The target was a DUF3263 domain-containing protein from Rhodococcus, or possibly one domain of it.

Target sequence: MHSISPPDRALVAFAIEWAPYGGADAEDLFIRFGVQRNRFLHLLQAAMTPRPSDLGHLRNLKTTLCNDLLRAWNDTHHSEK

The site was mostly helical, with nonpolar side chains bordered by charged ones and a few loop residues. The binder was a 118-residue nanobody, numbered here sequentially and not by an antibody scheme.

Starting sequence: EVQLQESGGGLVQAGGSLRLSCAASGSIAGYRRLGWYRQAPGKQREVVAVIVGESDTFYVDSVKGRFTISRDNAKNTVYLQMNSLKPEDTAVYYCNVLRFGGGLYSEWGKGTLVTVSS

Predicted starting complex, target first:
């Protein structure tokens, strides 16, 4: 992930760290990043958007890992109803 | 679902190497994400390395170039090769497997202690 800036790499690492739990809770997110969940996921998606200069396998990694993280952070079985 | 058991930890001097193994009680072929995490005393658990699908890997910056994650579906095992170890790598190392189905399925190992002395 050399094509991701250091602040964005920290955000990606945090997302991976909490993915086994379905994402971090709102308190941990606010303490670490000062944002709510939807904003965090937007920032994550932006950080993992392939750059025009990224080569094929790196573009695939960014896409597959980002999709995996979004599924983990959104796949809670909890209804918003 | 599966049970995970880590092994290969121990005491090693800085600059040394260790290979961690995470043996699963059943098939890991259906698990899309496998990873190694670590927890140092007094700190939160943090990601070290993950593999997504069969070959897409991510490493935190502090271990990139020194650690290699791999999976062996035939042996139902995940490995972490740790080279050029540093005292800051001292932690309990946990493996985790993750899959999706009717929900999120996540299983953790019991951990293996790695101590790197100066």
């Amino acid at each position: 992930m050399h094509s991701i800036s250091p602040p964005d790499r920290a955000l990606v690492a945090f997302a991976i760290e909490w993915a086994p739990y379905g994402g971090a809770d709102a308190e941990d997110l606010f303490i670490r990043f000062g944002v709510q969940r939807n904003r965090f996921l937007h920032l994550l998606q932006a950080a993992m958007t392939p750059r025009p200069s990224d080569l094929g396998h790196l573009r695939n990694l960014k896409t597959t890992l980002c999709n995996d993280l979004l599924r983990a952070w959104n796949d809670t079985h909890h209804s918003e109803k | 679902e599966v049970q995970l058991q880590e092994s290969g930890g121990g005491l090693v001097q800085a600059g040394g190497s260790l290979r961690l193994s995470c043996a699963a009680s059943g098939s890991i072929a259906g698990y899309r994400r496998l990873g190694w995490y670590r927890q140092a005393p007094g700190k939160q658990r943090e990601v070290v390395a993950v593999i997504v699908g069969e070959s897409d890997t991510f490493y935190v910056d502090s271990v990139k170039g020194r650690f290699t994650i791999s999976r062996d579906n035939a042996k139902n095992t995940v490995y972490l090769q740790m080279n050029s170890l540093k005292p800051e790598d001292t932690a309990v190392y946990y493996c985790n497997v993750l899959r999706f189905g009717g929900g999120l399925y996540s299983e953790w190992g019991k951990g293996t202690l790695v101590t790197v002395s100066s």

Initially, the binder's framework and CDR2 covered target I16, its CDR3 and framework met target P20, and binder R33 and D61 formed salt bridges with target D68 and R9, respectively. All structures and binding effects below came from computational prediction, not from experiment. Each trial made substitutions in the parent, meaning the best binder so far.

## Trial 1: position 98

L98->N changed a CDR3 leucine that grazed target A19, P20 and A72. The model predicted impaired binding, and the parent stayed. No reliable pose emerged, but a polar amide may have suited these nonpolar neighbours poorly.

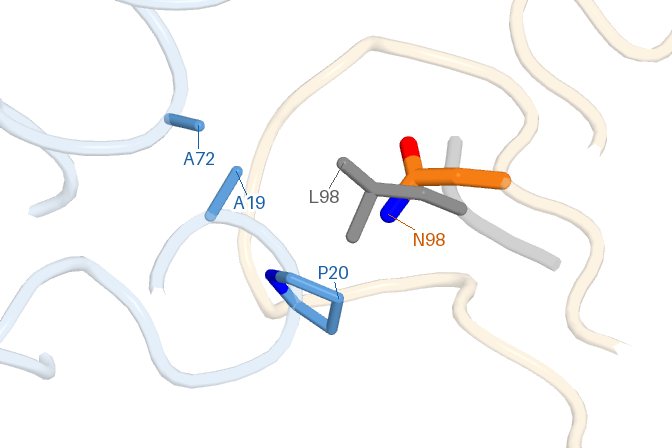
L98->N near target A19, P20 and A72, with the old side chain gray, the new one orange and target residues blue. Throughout, dashed lines are the polar contacts of just the one model drawn; a bond that most other predictions lack is treated as absent in the text.

## Trial 2: position 106

S106->I replaced a CDR3 serine that lay against target P20 and hydrogen-bonded to its backbone. Carrying it, the binder formed a weaker predicted interaction than the parent and was dropped. Its placement was uncertain, though losing the bonding hydroxyl was a likely cause.

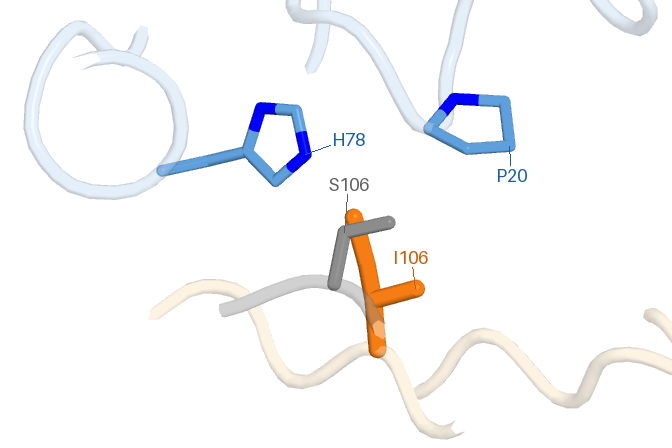
S106->I near target P20 and H78.

## Trial 3: positions 103 and 104

G103->L/L104->I altered CDR3, where G103 brushed target D75 and H77 and L104 rested on target A72. The prediction flagged an affinity loss, so neither was kept. New contacts were unresolved; added bulk or branching may have strained the loop.

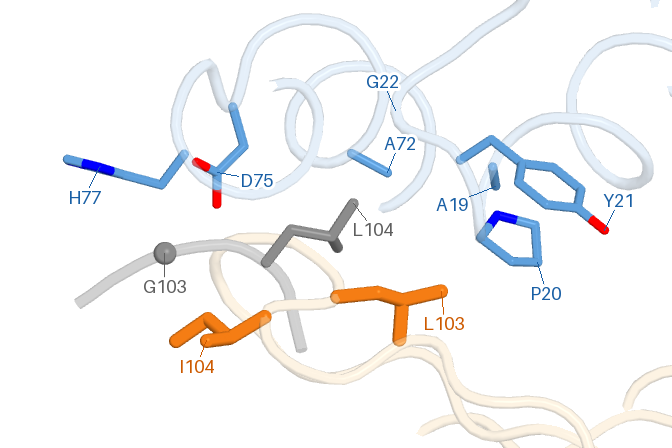
G103->L/L104->I near target P20, A72, D75 and H77.

## Trial 4: position 56

D56->F put an aromatic ring in CDR2, where aspartate had touched target L61. Modelled binding was impaired, and aspartate stayed. The variant could not be placed reliably, but the result suggested that this position preferred a polar group despite the nearby leucine.

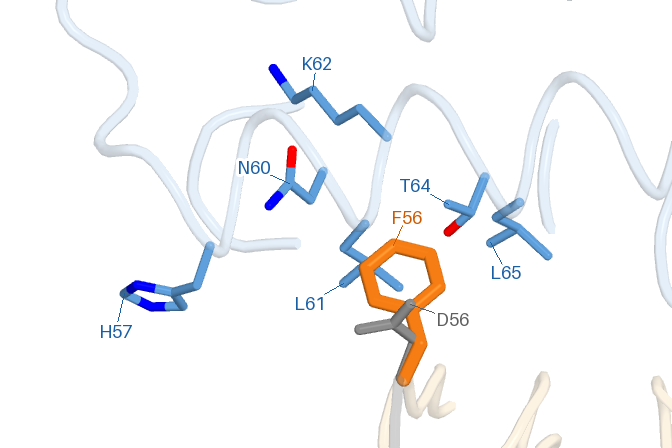
D56->F on the parent's pose, near target H57, N60 and L61.

## Trial 5: position 96

N96->A shortened a CDR3 residue lying against target P20. The computed interaction was weaker than the parent's, and the substitution was discarded. No dependable structure resulted; alanine was perhaps too small to maintain the proline contact.

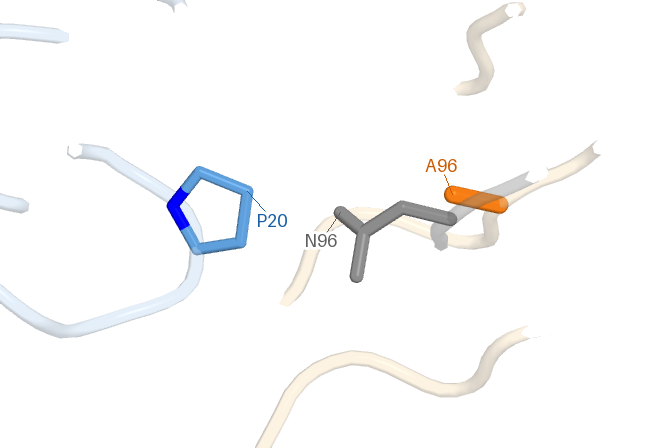
N96->A beside target P20.

## Trial 6: positions 32, 98 and 104

R32->H/L98->Y/L104->D changed a CDR1 arginine then lacking a steady partner, the lightly engaged L98, and L104 on target A72. The model flagged a loss of affinity, and the parent remained. Without a clear pose, crowding by tyrosine and charge beside a nonpolar residue were both plausible causes.

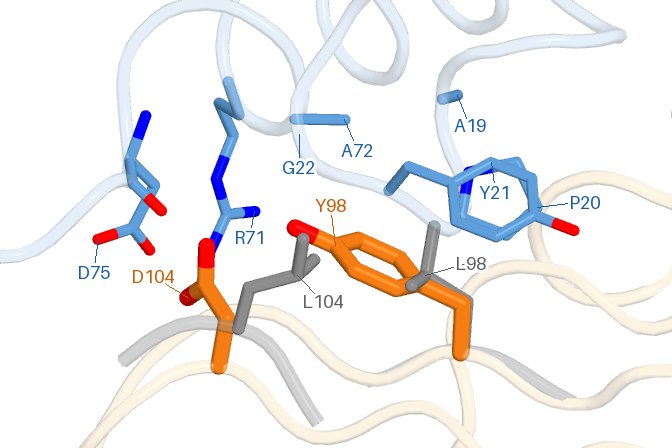
L98->Y/L104->D on the parent's pose, near target A19, P20 and A72.

## Trial 7: positions 56 and 102

D56->G/G102->S removed the side chain touching target L61 and replaced a CDR3 glycine whose backbone hydrogen-bonded to target H77. Predicted binding was impaired, and both were dropped. The geometry was uncertain, but removing or adding a glycine could have reshaped either loop.

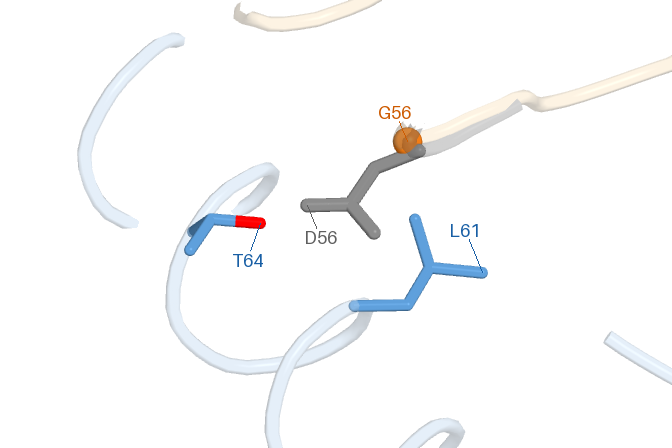
D56->G on the parent's pose, near target L61 and T64.

## Trial 8: position 56

D56->E lengthened the acidic side chain beside target L61 by one methylene. With it, the binder formed a stronger predicted interaction and became the new parent.

E56 hydrogen-bonded to target H57 and the backbone of target L61, and lay against target N60 and L61. The extra reach probably let the carboxylate find partners that aspartate missed. Elsewhere, binder V47, F58 and G102 lost contacts with target A13, V12 and H77, respectively.

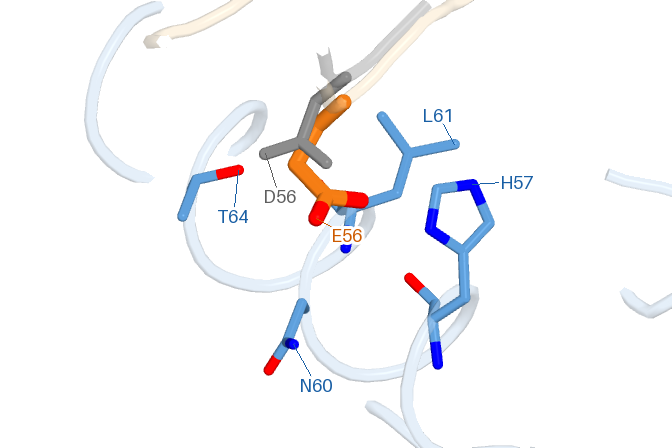
D56->E among target H57, N60, L61 and T64.

## Trial 9: positions 55, 98 and 105

S55->G/L98->V/Y105->V changed peripheral residues: S55 in CDR2 skimmed target H57, L98 skimmed target A19 and P20, and Y105 in CDR3 had no stable partner. A large affinity loss was flagged by the model, and the parent stood. No trustworthy pose emerged, and such faint contacts did not explain the loss.

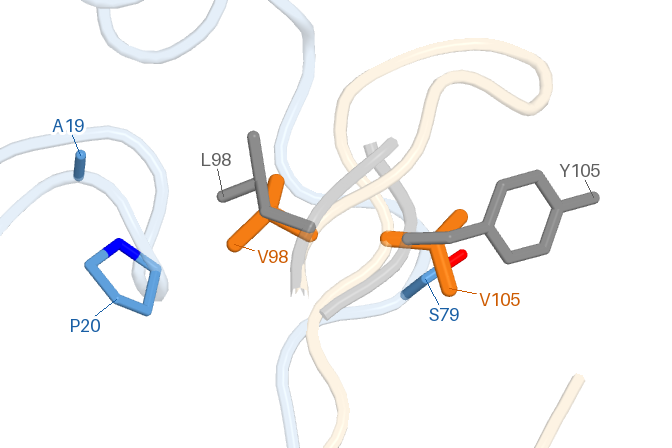
L98->V/Y105->V on the parent's pose, near target A19, P20 and S79.

## Trial 10: positions 32, 100 and 105

R32->P/F100->Y/Y105->F replaced R32, now salt-bridged to target D68, the CDR3 ring on target R71 and A72, and the unengaged Y105. Computed binding was severely impaired, and none was retained. New contacts were unclear. Proline could not keep the salt bridge and may have distorted CDR1, but its effect was not isolated.

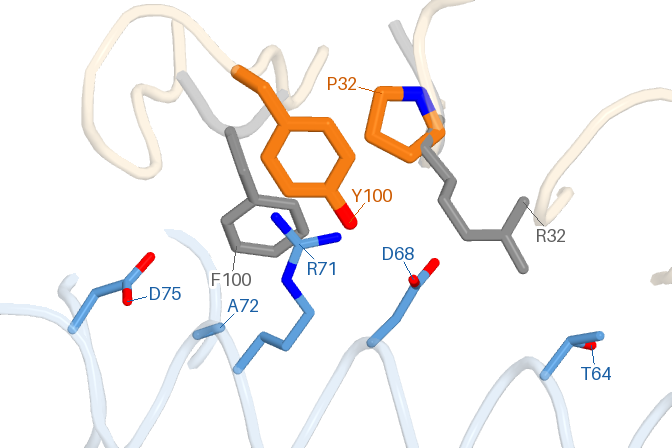
R32->P/F100->Y on the parent's pose, near target D68, R71 and A72.

## Trial 11: positions 56, 58 and 106

E56->S/F58->V/S106->L changed the residues hydrogen-bonded to target H57, L61 and P20, plus the CDR2 ring touching target M1, I16 and L65. The predicted interaction was far weaker than that of the parent, which was kept. Although the pose was unresolved, hydrogen bonding and nonpolar packing probably suffered together.

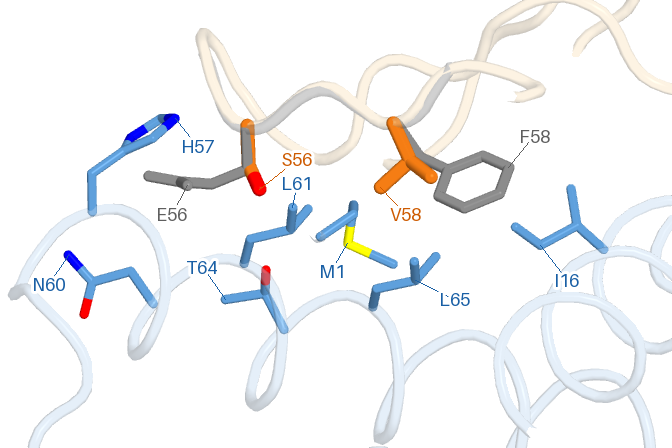
E56->S/F58->V on the parent's pose, near target I16, H57, L61 and L65.

## Trial 12: positions 54, 58 and 98

E54->N/F58->W/L98->A neutralized an unengaged CDR2 glutamate, enlarged the ring on target M1, I16 and L65, and trimmed the leucine grazing target A19 and P20. The prediction flagged a large affinity gain, and all three were carried forward.

W58 covered target V12, A13, I16, L61 and L65, while N54 and A98 had no lasting contacts. Binder R33 gained target A19, and binder V47 regained target A13 and formed a backbone hydrogen bond to target E17. Binder E56 lost its bond to the backbone of target L61, and binder L104 left target A72. The broader indole plausibly filled the nonpolar patch better, and alanine may have allowed a closer approach, but neither was tested alone.

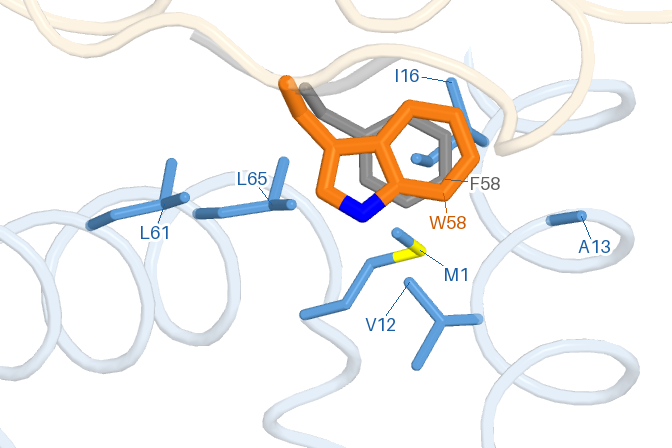
F58->W among target M1, V12, A13, I16, L61 and L65.

## Trial 13: positions 50, 100 and 106

V50->L/F100->L/S106->D altered V50 in CDR2 on target I16, F100 on target R71 and A72, and the serine bonded to target P20. The model returned greatly impaired binding, so the parent stayed. With no credible pose, one possible cause was that aspartate could not donate a hydrogen bond to the proline's carbonyl; either leucine might also have fitted poorly.

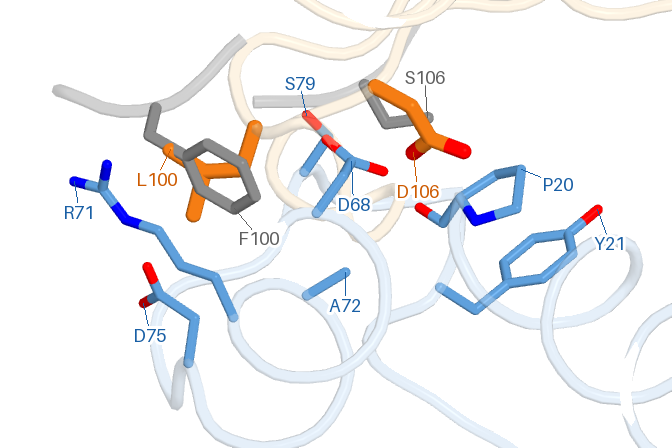
F100->L/S106->D on the parent's pose, near target P20, R71 and A72.

## Trial 14: positions 56 and 104

E56->R/L104->P reversed the charge beside target N60, L61 and T64 and replaced a leucine whose backbone hydrogen-bonded to target D75. This binder's modelled interaction was much weaker than the parent's, and it was discarded. Its arrangement was uncertain; arginine may have mismatched the site, or proline disrupted the backbone bond.

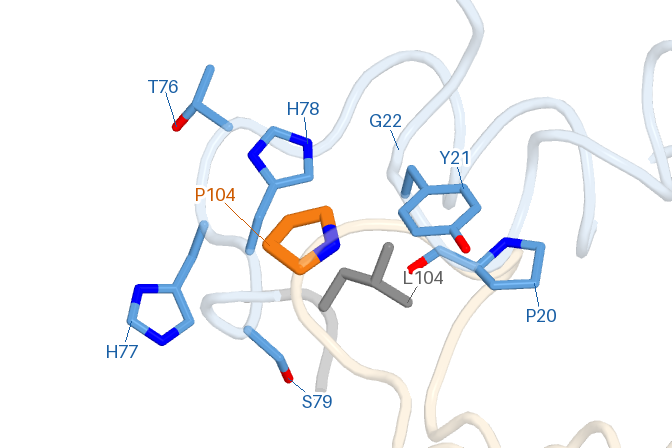
L104->P on the parent's pose, near target P20, Y21 and H77.

## Trial 15: position 98

A98->I enlarged a residue with no persistent target contact. The model flagged a steep affinity loss, and alanine stayed. No new contacts could be assigned, but this single substitution suggested little room for a bulky, branched side chain.

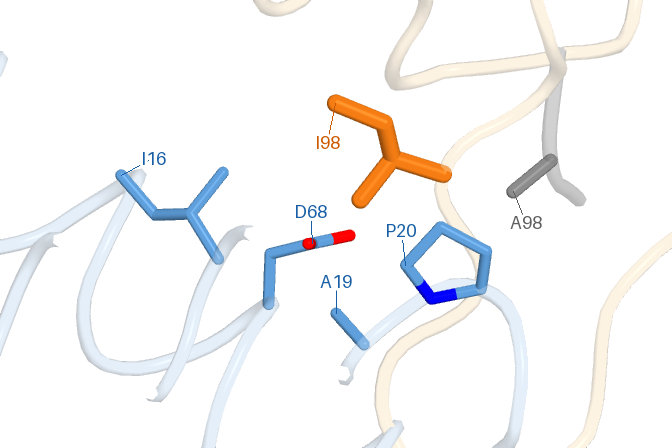
A98->I on the parent's pose, near target I16, A19, P20 and D68.

## Trial 16: positions 53 and 56

G53->L/E56->N changed a CDR2 glycine just reaching target T64 and the glutamate against target N60, L61 and T64. Predicted binding was sharply impaired, and both were dropped. The pose was undetermined; leucine may have crowded the loop, while asparagine lacked glutamate's reach and charge.

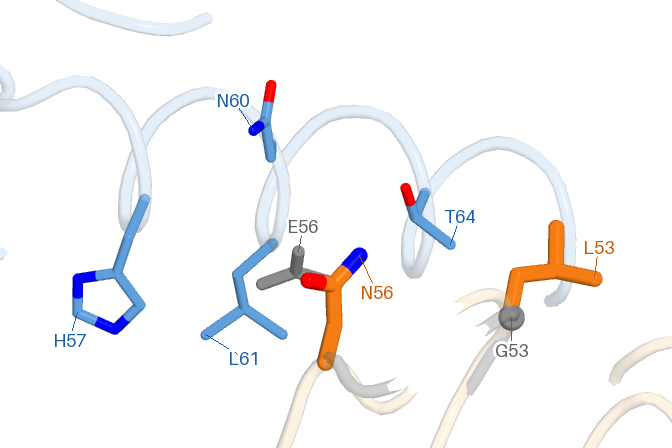
G53->L/E56->N on the parent's pose, near target H57, N60, L61 and T64.

## Trial 17: positions 33 and 105

R33->K/Y105->L replaced the CDR1 arginine bonded to target D68 and the backbone of target A19, and the tyrosine now resting on target H77. The expected interaction was far weaker than that of the parent, which remained. No reliable complex showed why, though altered bonding geometry or the lost ring could have contributed.

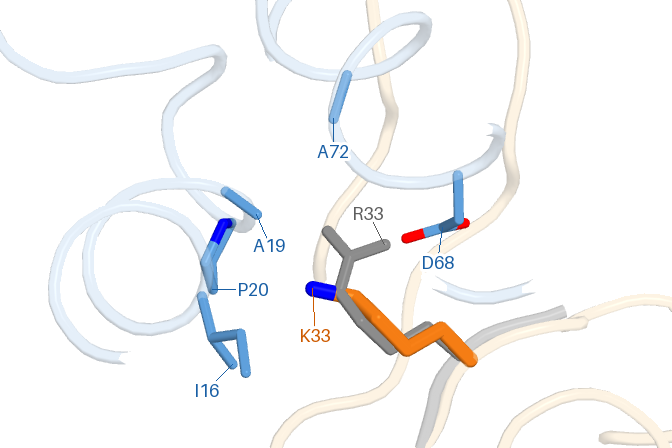
R33->K on the parent's pose, near target A19, P20 and D68.

## Trial 18: positions 96 and 105

N96->D/Y105->A charged the residue touching target P20 and removed the ring on target H77. The computation flagged a large affinity loss, so neither was kept. Placement was again unclear; a partly buried carboxylate or reduced packing were possible causes.

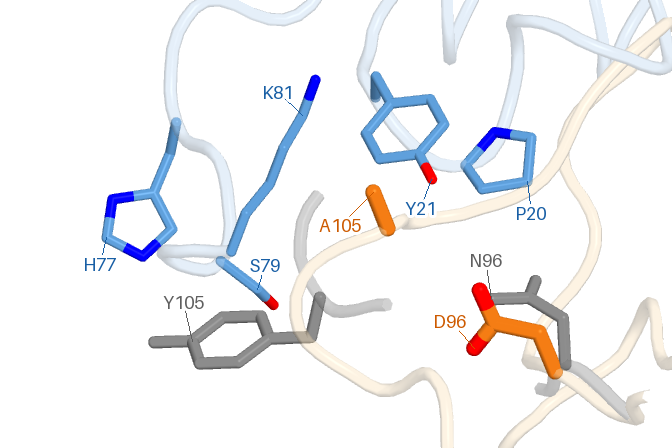
N96->D/Y105->A on the parent's pose, near target P20, Y21 and H77.

## Trial 19: positions 33 and 52

R33->I/V52->L replaced the arginine bonded to target A19 and D68 and enlarged a CDR2 valine touching target T64, L65 and D68. The model predicted improved binding, and both were carried forward.

I33 lay against target D68, and L52 against target T64 and L65. Binder R32 took over the salt bridge to target D68, and binder N54 hydrogen-bonded to target T64. Binder Y37 lost its hydrogen bond to target I16, and binder R45 lost its contacts with target Y21. The replacement salt bridge probably made R33 dispensable, although the two substitutions' contributions could not be separated.

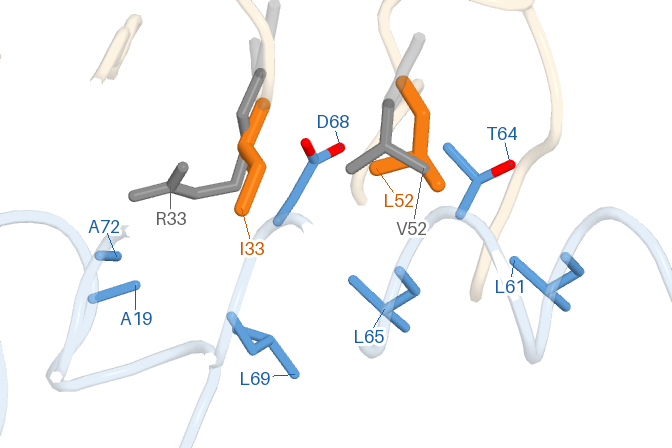
R33->I/V52->L near target A19, T64, L65 and D68.

## The resulting design

The overall best design came from trial 19. It carried R33->I/V52->L/E54->N/D56->E/F58->W/L98->A, had a confidently modelled interface, and was predicted to bind far better than the start.

Final sequence: EVQLQESGGGLVQAGGSLRLSCAASGSIAGYRILGWYRQAPGKQREVVAVILGNSETWYVDSVKGRFTISRDNAKNTVYLQMNSLKPEDTAVYYCNVARFGGGLYSEWGKGTLVTVSS

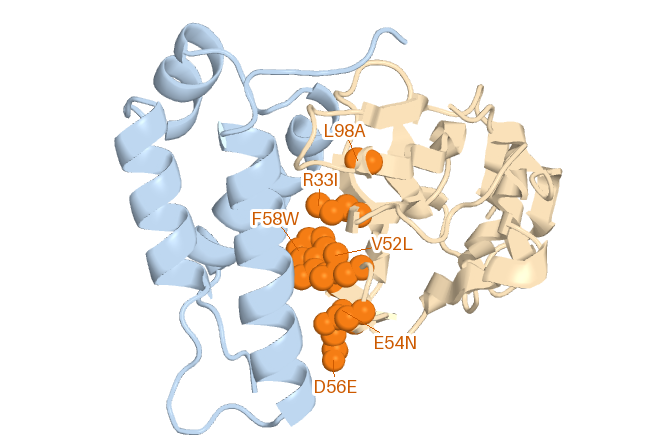
The final complex, with the target pale blue, the binder pale orange and side chains differing from the start as orange spheres.

## What the predictions favored

The predictions favored broad nonpolar coverage of target V12, A13, I16, L61 and L65, supplied by binder W58 with Y37, V47, V50 and L52. Polar partners surrounded this patch: a long acidic side chain at binder position 56 for target H57, binder D61 for target R9, and an arginine in CDR1 for target D68. Target P20 was met by a neutral amide at binder position 96, a small hydrogen-bond donor at 106 and the ring of W108, while binder F100 covered target R71 and A72.

The clearest things to avoid, from single substitutions in the binder, were phenylalanine at 56, alanine at 96, asparagine or isoleucine at 98, and isoleucine at 106. Combined substitutions also argued, less directly, against adding prolines or replacing glycines in the binding loops.